# Design review: a nanobody against ribosomal protein uL29

A helical glutamine lies at the heart of this site, with two of the nanobody's loops converging on it. The target is large ribosomal subunit protein uL29 from the Terrabacteria group. Every structure here is computed, and every effect on binding is a model's judgment of the interface, not a measurement.

Target sequence: MALPKIEDARSLSDAELEQEILAAKRQLFDLRLQKATKRLEKPHQFKHLKHRIAQLMTVERERQLAKQKESTDTSQSDTPQSEQSDTPQSESDE

Starting nanobody: QVQLVESGGSLVQPGGSLRLSCAASGRTSGIQAMGWFRQAPGKEREFVAAINTIIYETNYADSAKGRFTLSRDNTKNTVYLQMNSLKPDDTAVYYCAAMLTVYNYDDESNYDYWGQGTQVTVSS

Numbering runs sequentially along each chain, not by an antibody scheme. The central glutamine is target Q27, met by the binder's Q32 in CDR1 and N52 and I54 in CDR2. CDR3 reaches along target D30, Q34 and R39. Substitutions are always in the binder, and each variant is compared with the parent, the best design so far.

## 1. T101->E and N104->G

Should the binder carry T101->E and N104->G, its predicted affinity holds about steady. In CDR3, E101 adds a hydrogen bond to target Q34 but brings negative charge near target D30, while glycine gives up N104's hydrogen bond to target E41. Gains and losses may cancel. The parent stays.

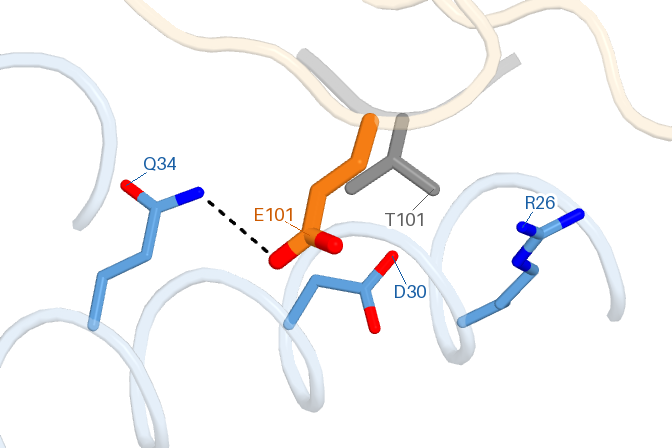
T101->E beside target R26, D30 and Q34, with the old side chain gray, the new one orange and target residues blue. Only one of the repeated predictions is pictured each time, with dashes for its possible hydrogen bonds; the text counts only contacts that most of the models share.

## 2. Y56->W

Y56->W is predicted to enhance affinity. The CDR2 tyrosine rests against target P4, and tryptophan keeps that contact while extending to target D8. Its larger ring system probably covers more of this patch near the N-terminus. This variant becomes the parent.

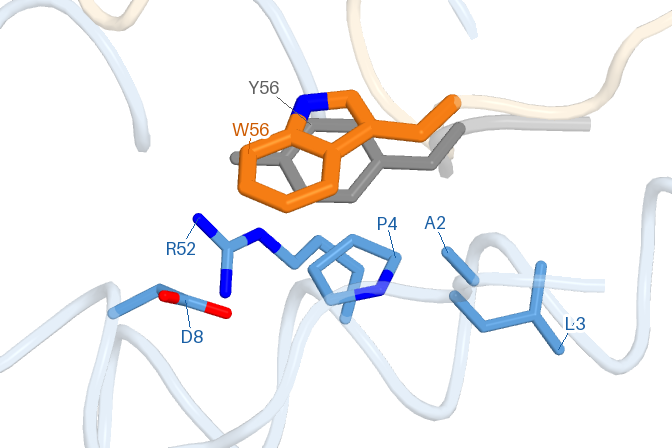
Y56->W with target A2, L3, P4, D8 and R52.

## 3. L100->E

Under L100->E, modelled binding is essentially unaffected. L100 in CDR3 meets target R26 through a backbone hydrogen bond. Glutamate might seem a natural partner for arginine, but it forms no lasting contact. The substitution is not kept.

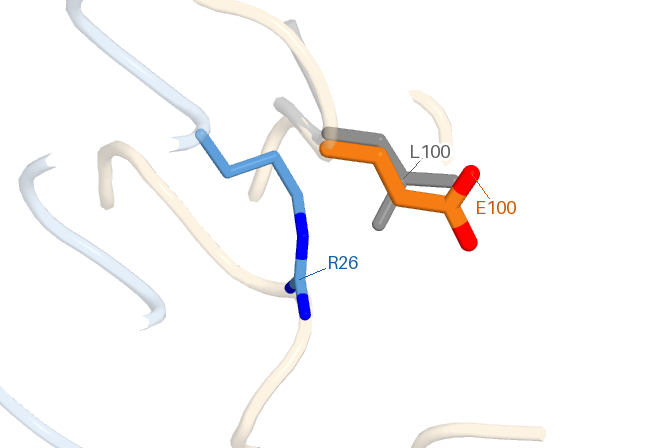
L100->E with target R26.

## 4. I54->L and N59->M

In the variant with I54->L and N59->M, the predicted interaction weakens. Both isomers at CDR2 position 54 touch target A23, A24 and Q27, but leucine trades target L49 for E20. Position 59 only grazes target K42 either way, so the lost hydrophobic contact is the likelier cause. The parent stands.

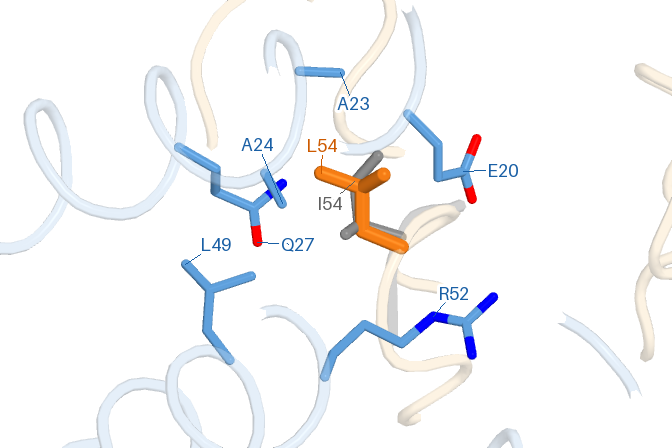
I54->L among target E20, A23, A24, Q27, L49 and R52.

## 5. N52->Y and L100->F

Should the binder carry N52->Y and L100->F, its affinity is expected to fall. The tyrosine lies against target Q45 and forfeits N52's hydrogen bond to target Q27, while F100 finds no stable partner. Nearby contacts shift too: binder Y105 loses its hydrogen bond to target Q45. The cost cannot be divided between the substitutions, and neither is kept.

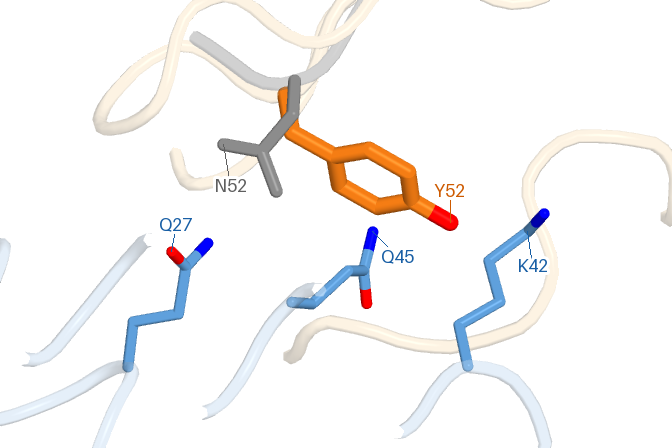
N52->Y with target Q27, K42 and Q45.

## 6. Q32->T and Y105->L

The pair Q32->T and Y105->L is predicted to reduce affinity. Threonine, apparently too short, only brushes target Q27 and drops Q32's hydrogen bond to target D30. Leucine in CDR3 loses Y105's packing against target K42 and its hydrogen bond to target Q45. The binder's backbone bonds to target R26 also disappear. Either substitution could be responsible, and the parent remains.

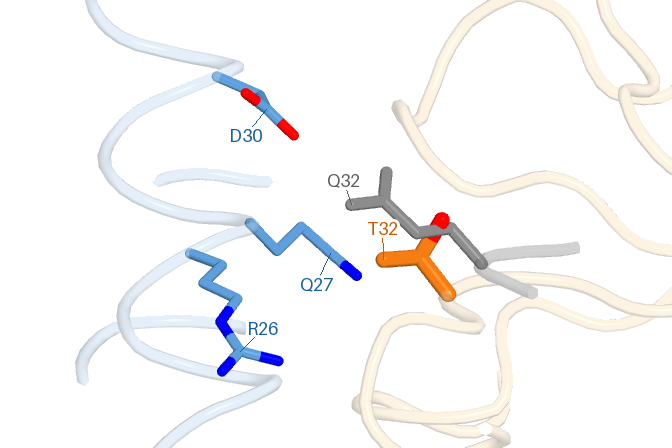
Q32->T with target R26, Q27 and D30.

## 7. I54->L

Under I54->L alone, computed binding is worse. Leucine again leaves target L49 for E20, so this substitution is costly without N59->M. Isoleucine branches closer to the backbone, which seems to suit the space between the target's helices. I54 is retained.

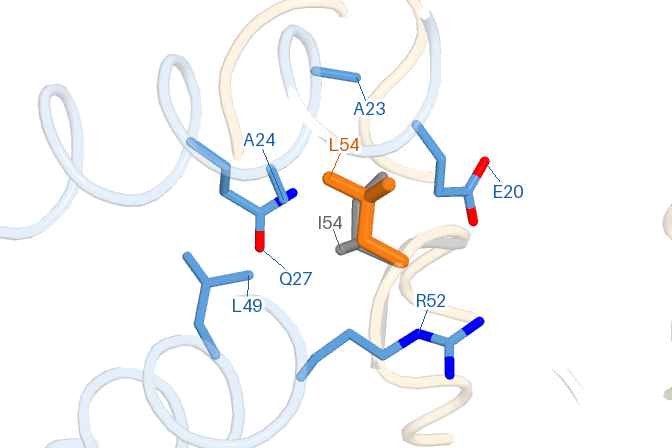
I54->L with target E20, A23, A24, Q27, L49 and R52.

## 8. G30->W and V102->F

In the variant with G30->W and V102->F, the modelled interaction strengthens. V102 offers only a backbone hydrogen bond to target Q34. Phenylalanine keeps it, adds one to target D30, and nestles among target Q27, D30, L31 and Q45. In CDR1, W30 lies against target R26, while binder S29 takes over the backbone bond to that arginine and engages target Q19.

Some contacts go, including binder Q32's hydrogen bond to target D30, but the added aromatic surface plausibly outweighs them. The credit belongs to the pair, and both enter the parent.

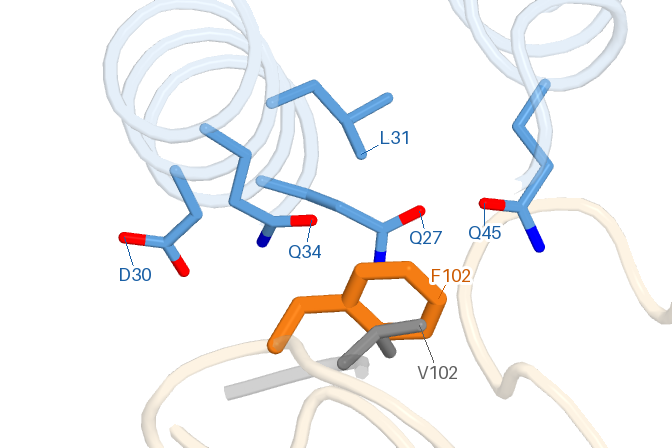
V102->F among target Q27, D30, L31, Q34 and Q45.

## 9. L100->V

Should the binder carry L100->V, its predicted affinity barely moves. L100 has no persistent target contact in this parent, and valine merely skims target R26. As with glutamate, the side chain here seems to matter little. The parent is unchanged.

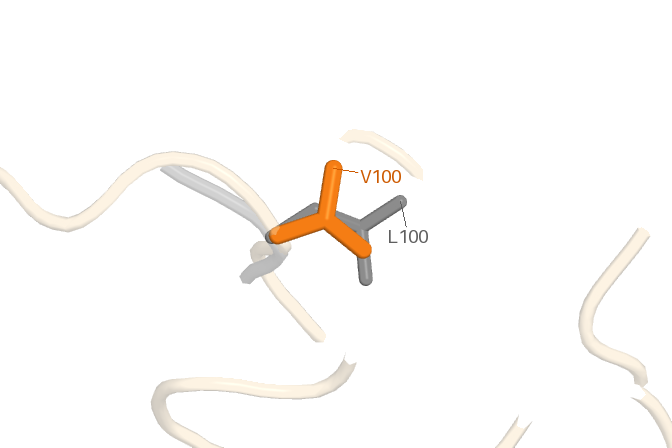
L100->V, with no target residue near enough to draw.

## 10. Y103->E

Y103->E is modelled as affinity-enhancing. The CDR3 tyrosine leans on target Q34 and R39, whereas glutamate forms a salt bridge with R39. Pairing with this loop arginine's charge appears to be worth more than the ring's packing. E103 is carried forward.

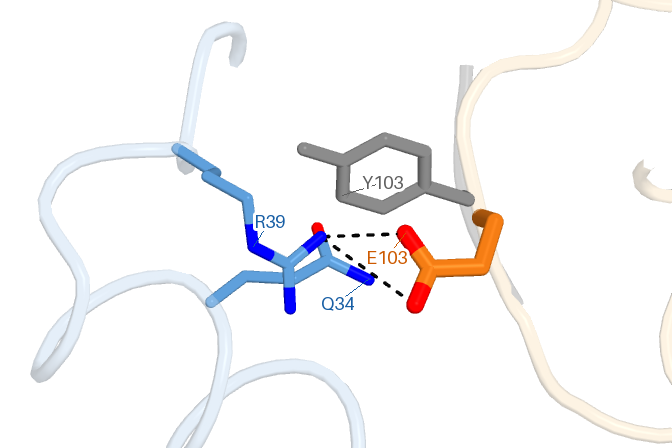
Y103->E with target Q34 and R39.

## 11. F102->S

Under F102->S, predicted binding is worse. Serine retains contact with target Q27 and the backbone bond to target Q34, but no longer reaches target D30, L31 or Q45. Binder Q32 also loses its hydrogen bonds to the backbone of target A23 and Q27. The ring therefore seems both to fill space and to steady neighboring contacts. F102 stays.

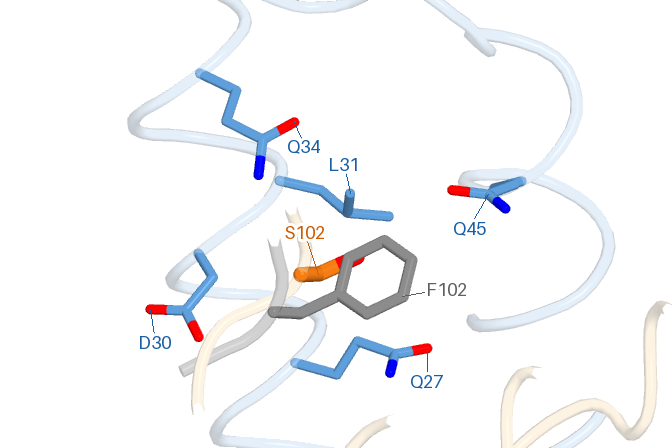
F102->S with target Q27, D30, L31, Q34 and Q45.

## 12. I55->E

In the I55->E variant, the predicted interaction is greatly weakened. I55 in CDR2 sits against target Q45, H48 and L49, and with glutamate the model finds no convincing way to seat the binder. Burying a carboxylate in place of a hydrophobic group is probably too costly. The parent stands.

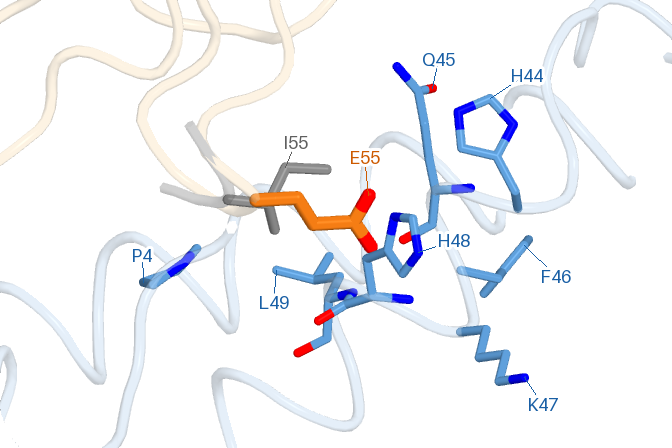
I55->E overlaid on the parent's pose, with target P4, H44, Q45, F46, K47, H48 and L49.

## 13. W30->Q and E57->Y

Should the binder carry W30->Q and E57->Y, its computed affinity falls. Glutamine exchanges W30's packing on target R26 for a backbone hydrogen bond. In CDR2, tyrosine exchanges E57's hydrogen bond to target H44 for packing on target Q45. Either trade may explain the decline, and neither is adopted.

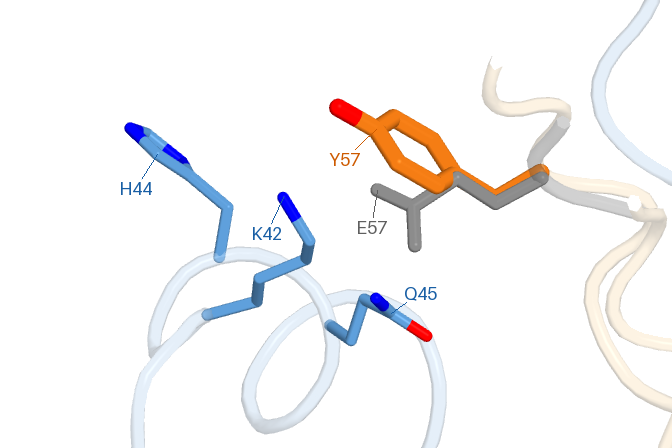
E57->Y with target K42, H44 and Q45.

## 14. W30->Y

W30->Y is predicted to be roughly affinity-neutral. Tyrosine makes only glancing contact with target R26, while binder N104 settles against target E41. Tryptophan's fuller contact thus seems dispensable, at least when another aromatic replaces it. The parent keeps W30.

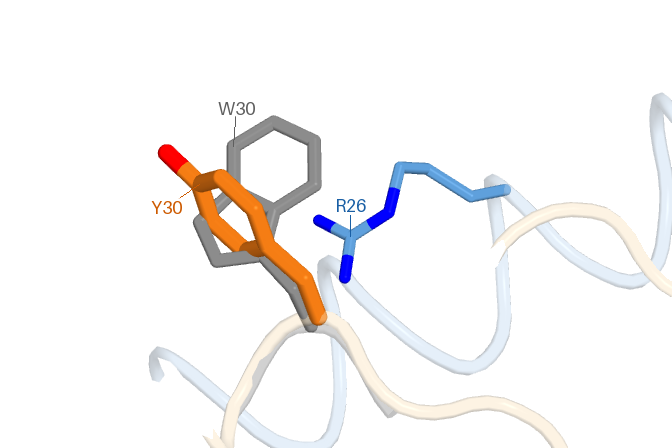
W30->Y with target R26.

## 15. T58->Y and F102->N

Under T58->Y and F102->N, modelled binding is much worse. Position 58 in CDR2 loses only a faint contact with target M1. N102 preserves the backbone bonds and adds hydrogen bonds to target K42 and Q45, but gives up packing on target L31 and Q45. Binder Q32 again releases the target's backbone. Polar bonds look like a poor replacement for the ring, though Y58 may share the blame. Neither is kept.

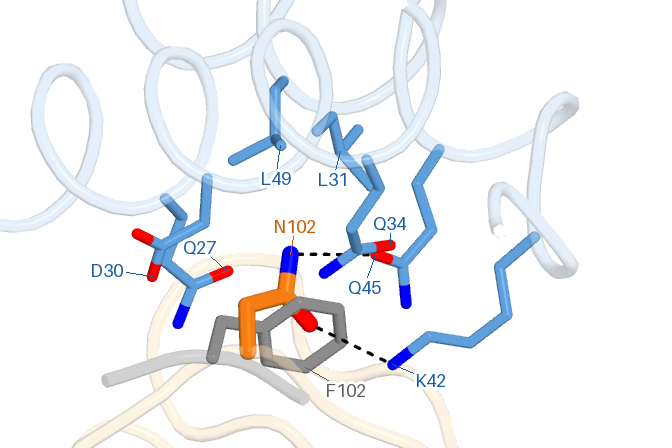
F102->N with target Q27, D30, L31, Q34, K42, Q45 and L49.

## 16. T101->V

In the T101->V variant, the predicted interaction weakens sharply. T101 scarcely meets target D30, yet replacing its hydroxyl with a methyl leaves no reliable modelled pose. The contacts do not explain this. T101 remains.

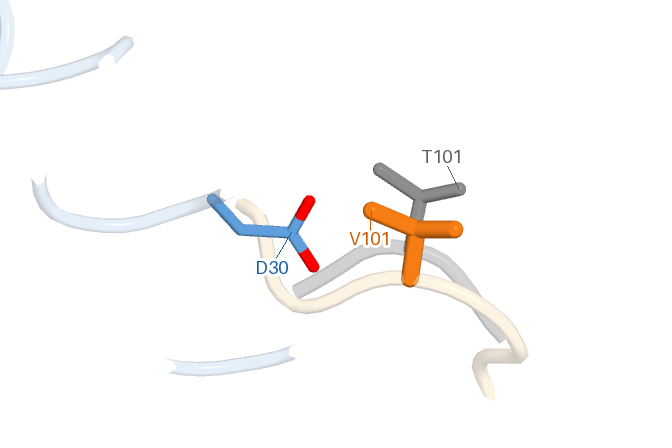
T101->V overlaid on the parent's pose, with target D30.

## 17. I55->Q

Should the binder carry I55->Q, its affinity is expected to fall steeply. As with glutamate, no credible pose emerges. Glutamine is neutral, so charge alone cannot account for both results: the patch at target Q45, H48 and L49 appears to need a nonpolar partner. I55 is retained.

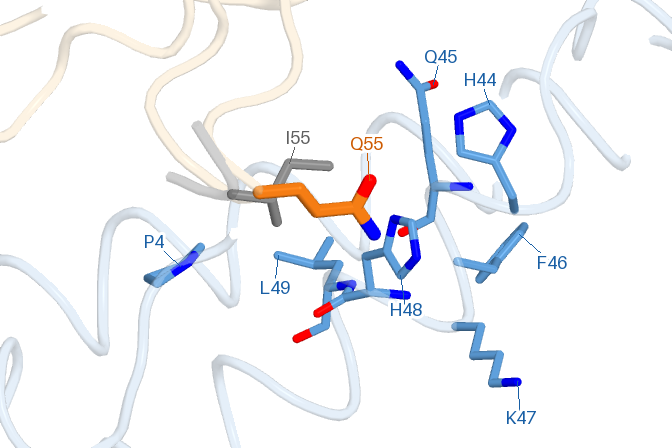
I55->Q overlaid on the parent's pose, with target P4, H44, Q45, F46, K47, H48 and L49.

## 18. F102->V and N104->D

The pair F102->V and N104->D is predicted to reduce affinity severely. Valine keeps only the backbone bond to target Q34, and binder Q32 loses hydrogen bonds to target A23 and Q27. Aspartate turns a marginal contact with target E41 into a meeting of like charges. Lost packing and repulsion may both contribute. The parent stays.

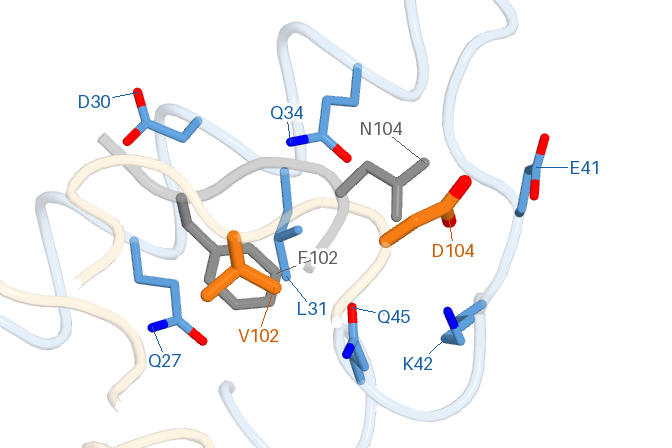
F102->V and N104->D with target Q27, D30, L31, Q34, E41, K42 and Q45.

## 19. W56->K and N59->W

Under W56->K and N59->W, computed binding is far worse. Lysine still touches target P4 but loses target D8 and places positive charge near target R52. W59 gains packing on target K42. The lost ring and the repulsion are plausible causes, though the substitutions are not tested separately. Neither is kept.

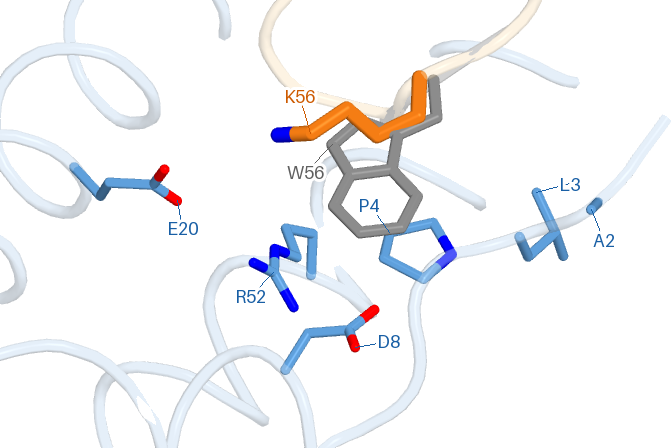
W56->K with target A2, L3, P4, D8, E20 and R52.

## What this target wants

The best design combines G30->W, Y56->W, V102->F and Y103->E. It is predicted to bind far better than the starting nanobody, through a confidently modelled interface.

Final nanobody: QVQLVESGGSLVQPGGSLRLSCAASGRTSWIQAMGWFRQAPGKEREFVAAINTIIWETNYADSAKGRFTLSRDNTKNTVYLQMNSLKPDDTAVYYCAAMLTFENYDDESNYDYWGQGTQVTVSS

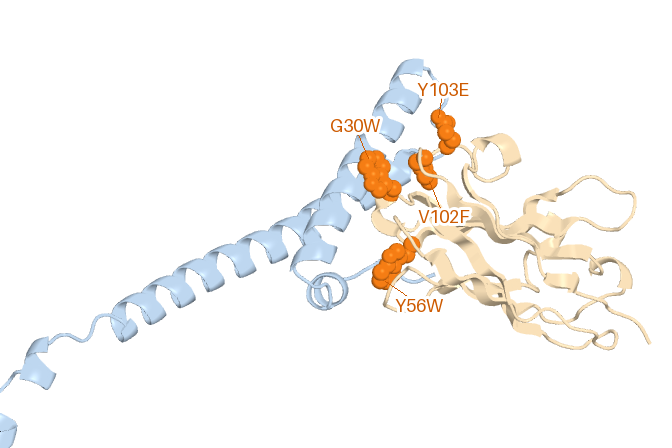
The final complex, with the target pale blue, the binder pale orange and side chains that differ from the start as orange spheres.

The predictions favor hydrophobic side chains of the proper shape: binder I54 and I55 around target L49, F102 against target Q27 and L31, and W56 over target P4 and D8. They also favor glutamate at binder position 103, opposite target R39. Binder Q32, N52, E57 and Y105 supply hydrogen bonds to target Q27, H44 and Q45 and are worth keeping, although each is altered only as part of a pair. Binder position 30 accepts either tryptophan or tyrosine, and position 100 tolerates glutamate or valine.

In the binder, the predictions argue against polar residues at 55, leucine at 54, smaller side chains at 102 and, for unexplained reasons, valine at 101. More tentatively, they discourage negative charge beside target E41 and positive charge beside target R52.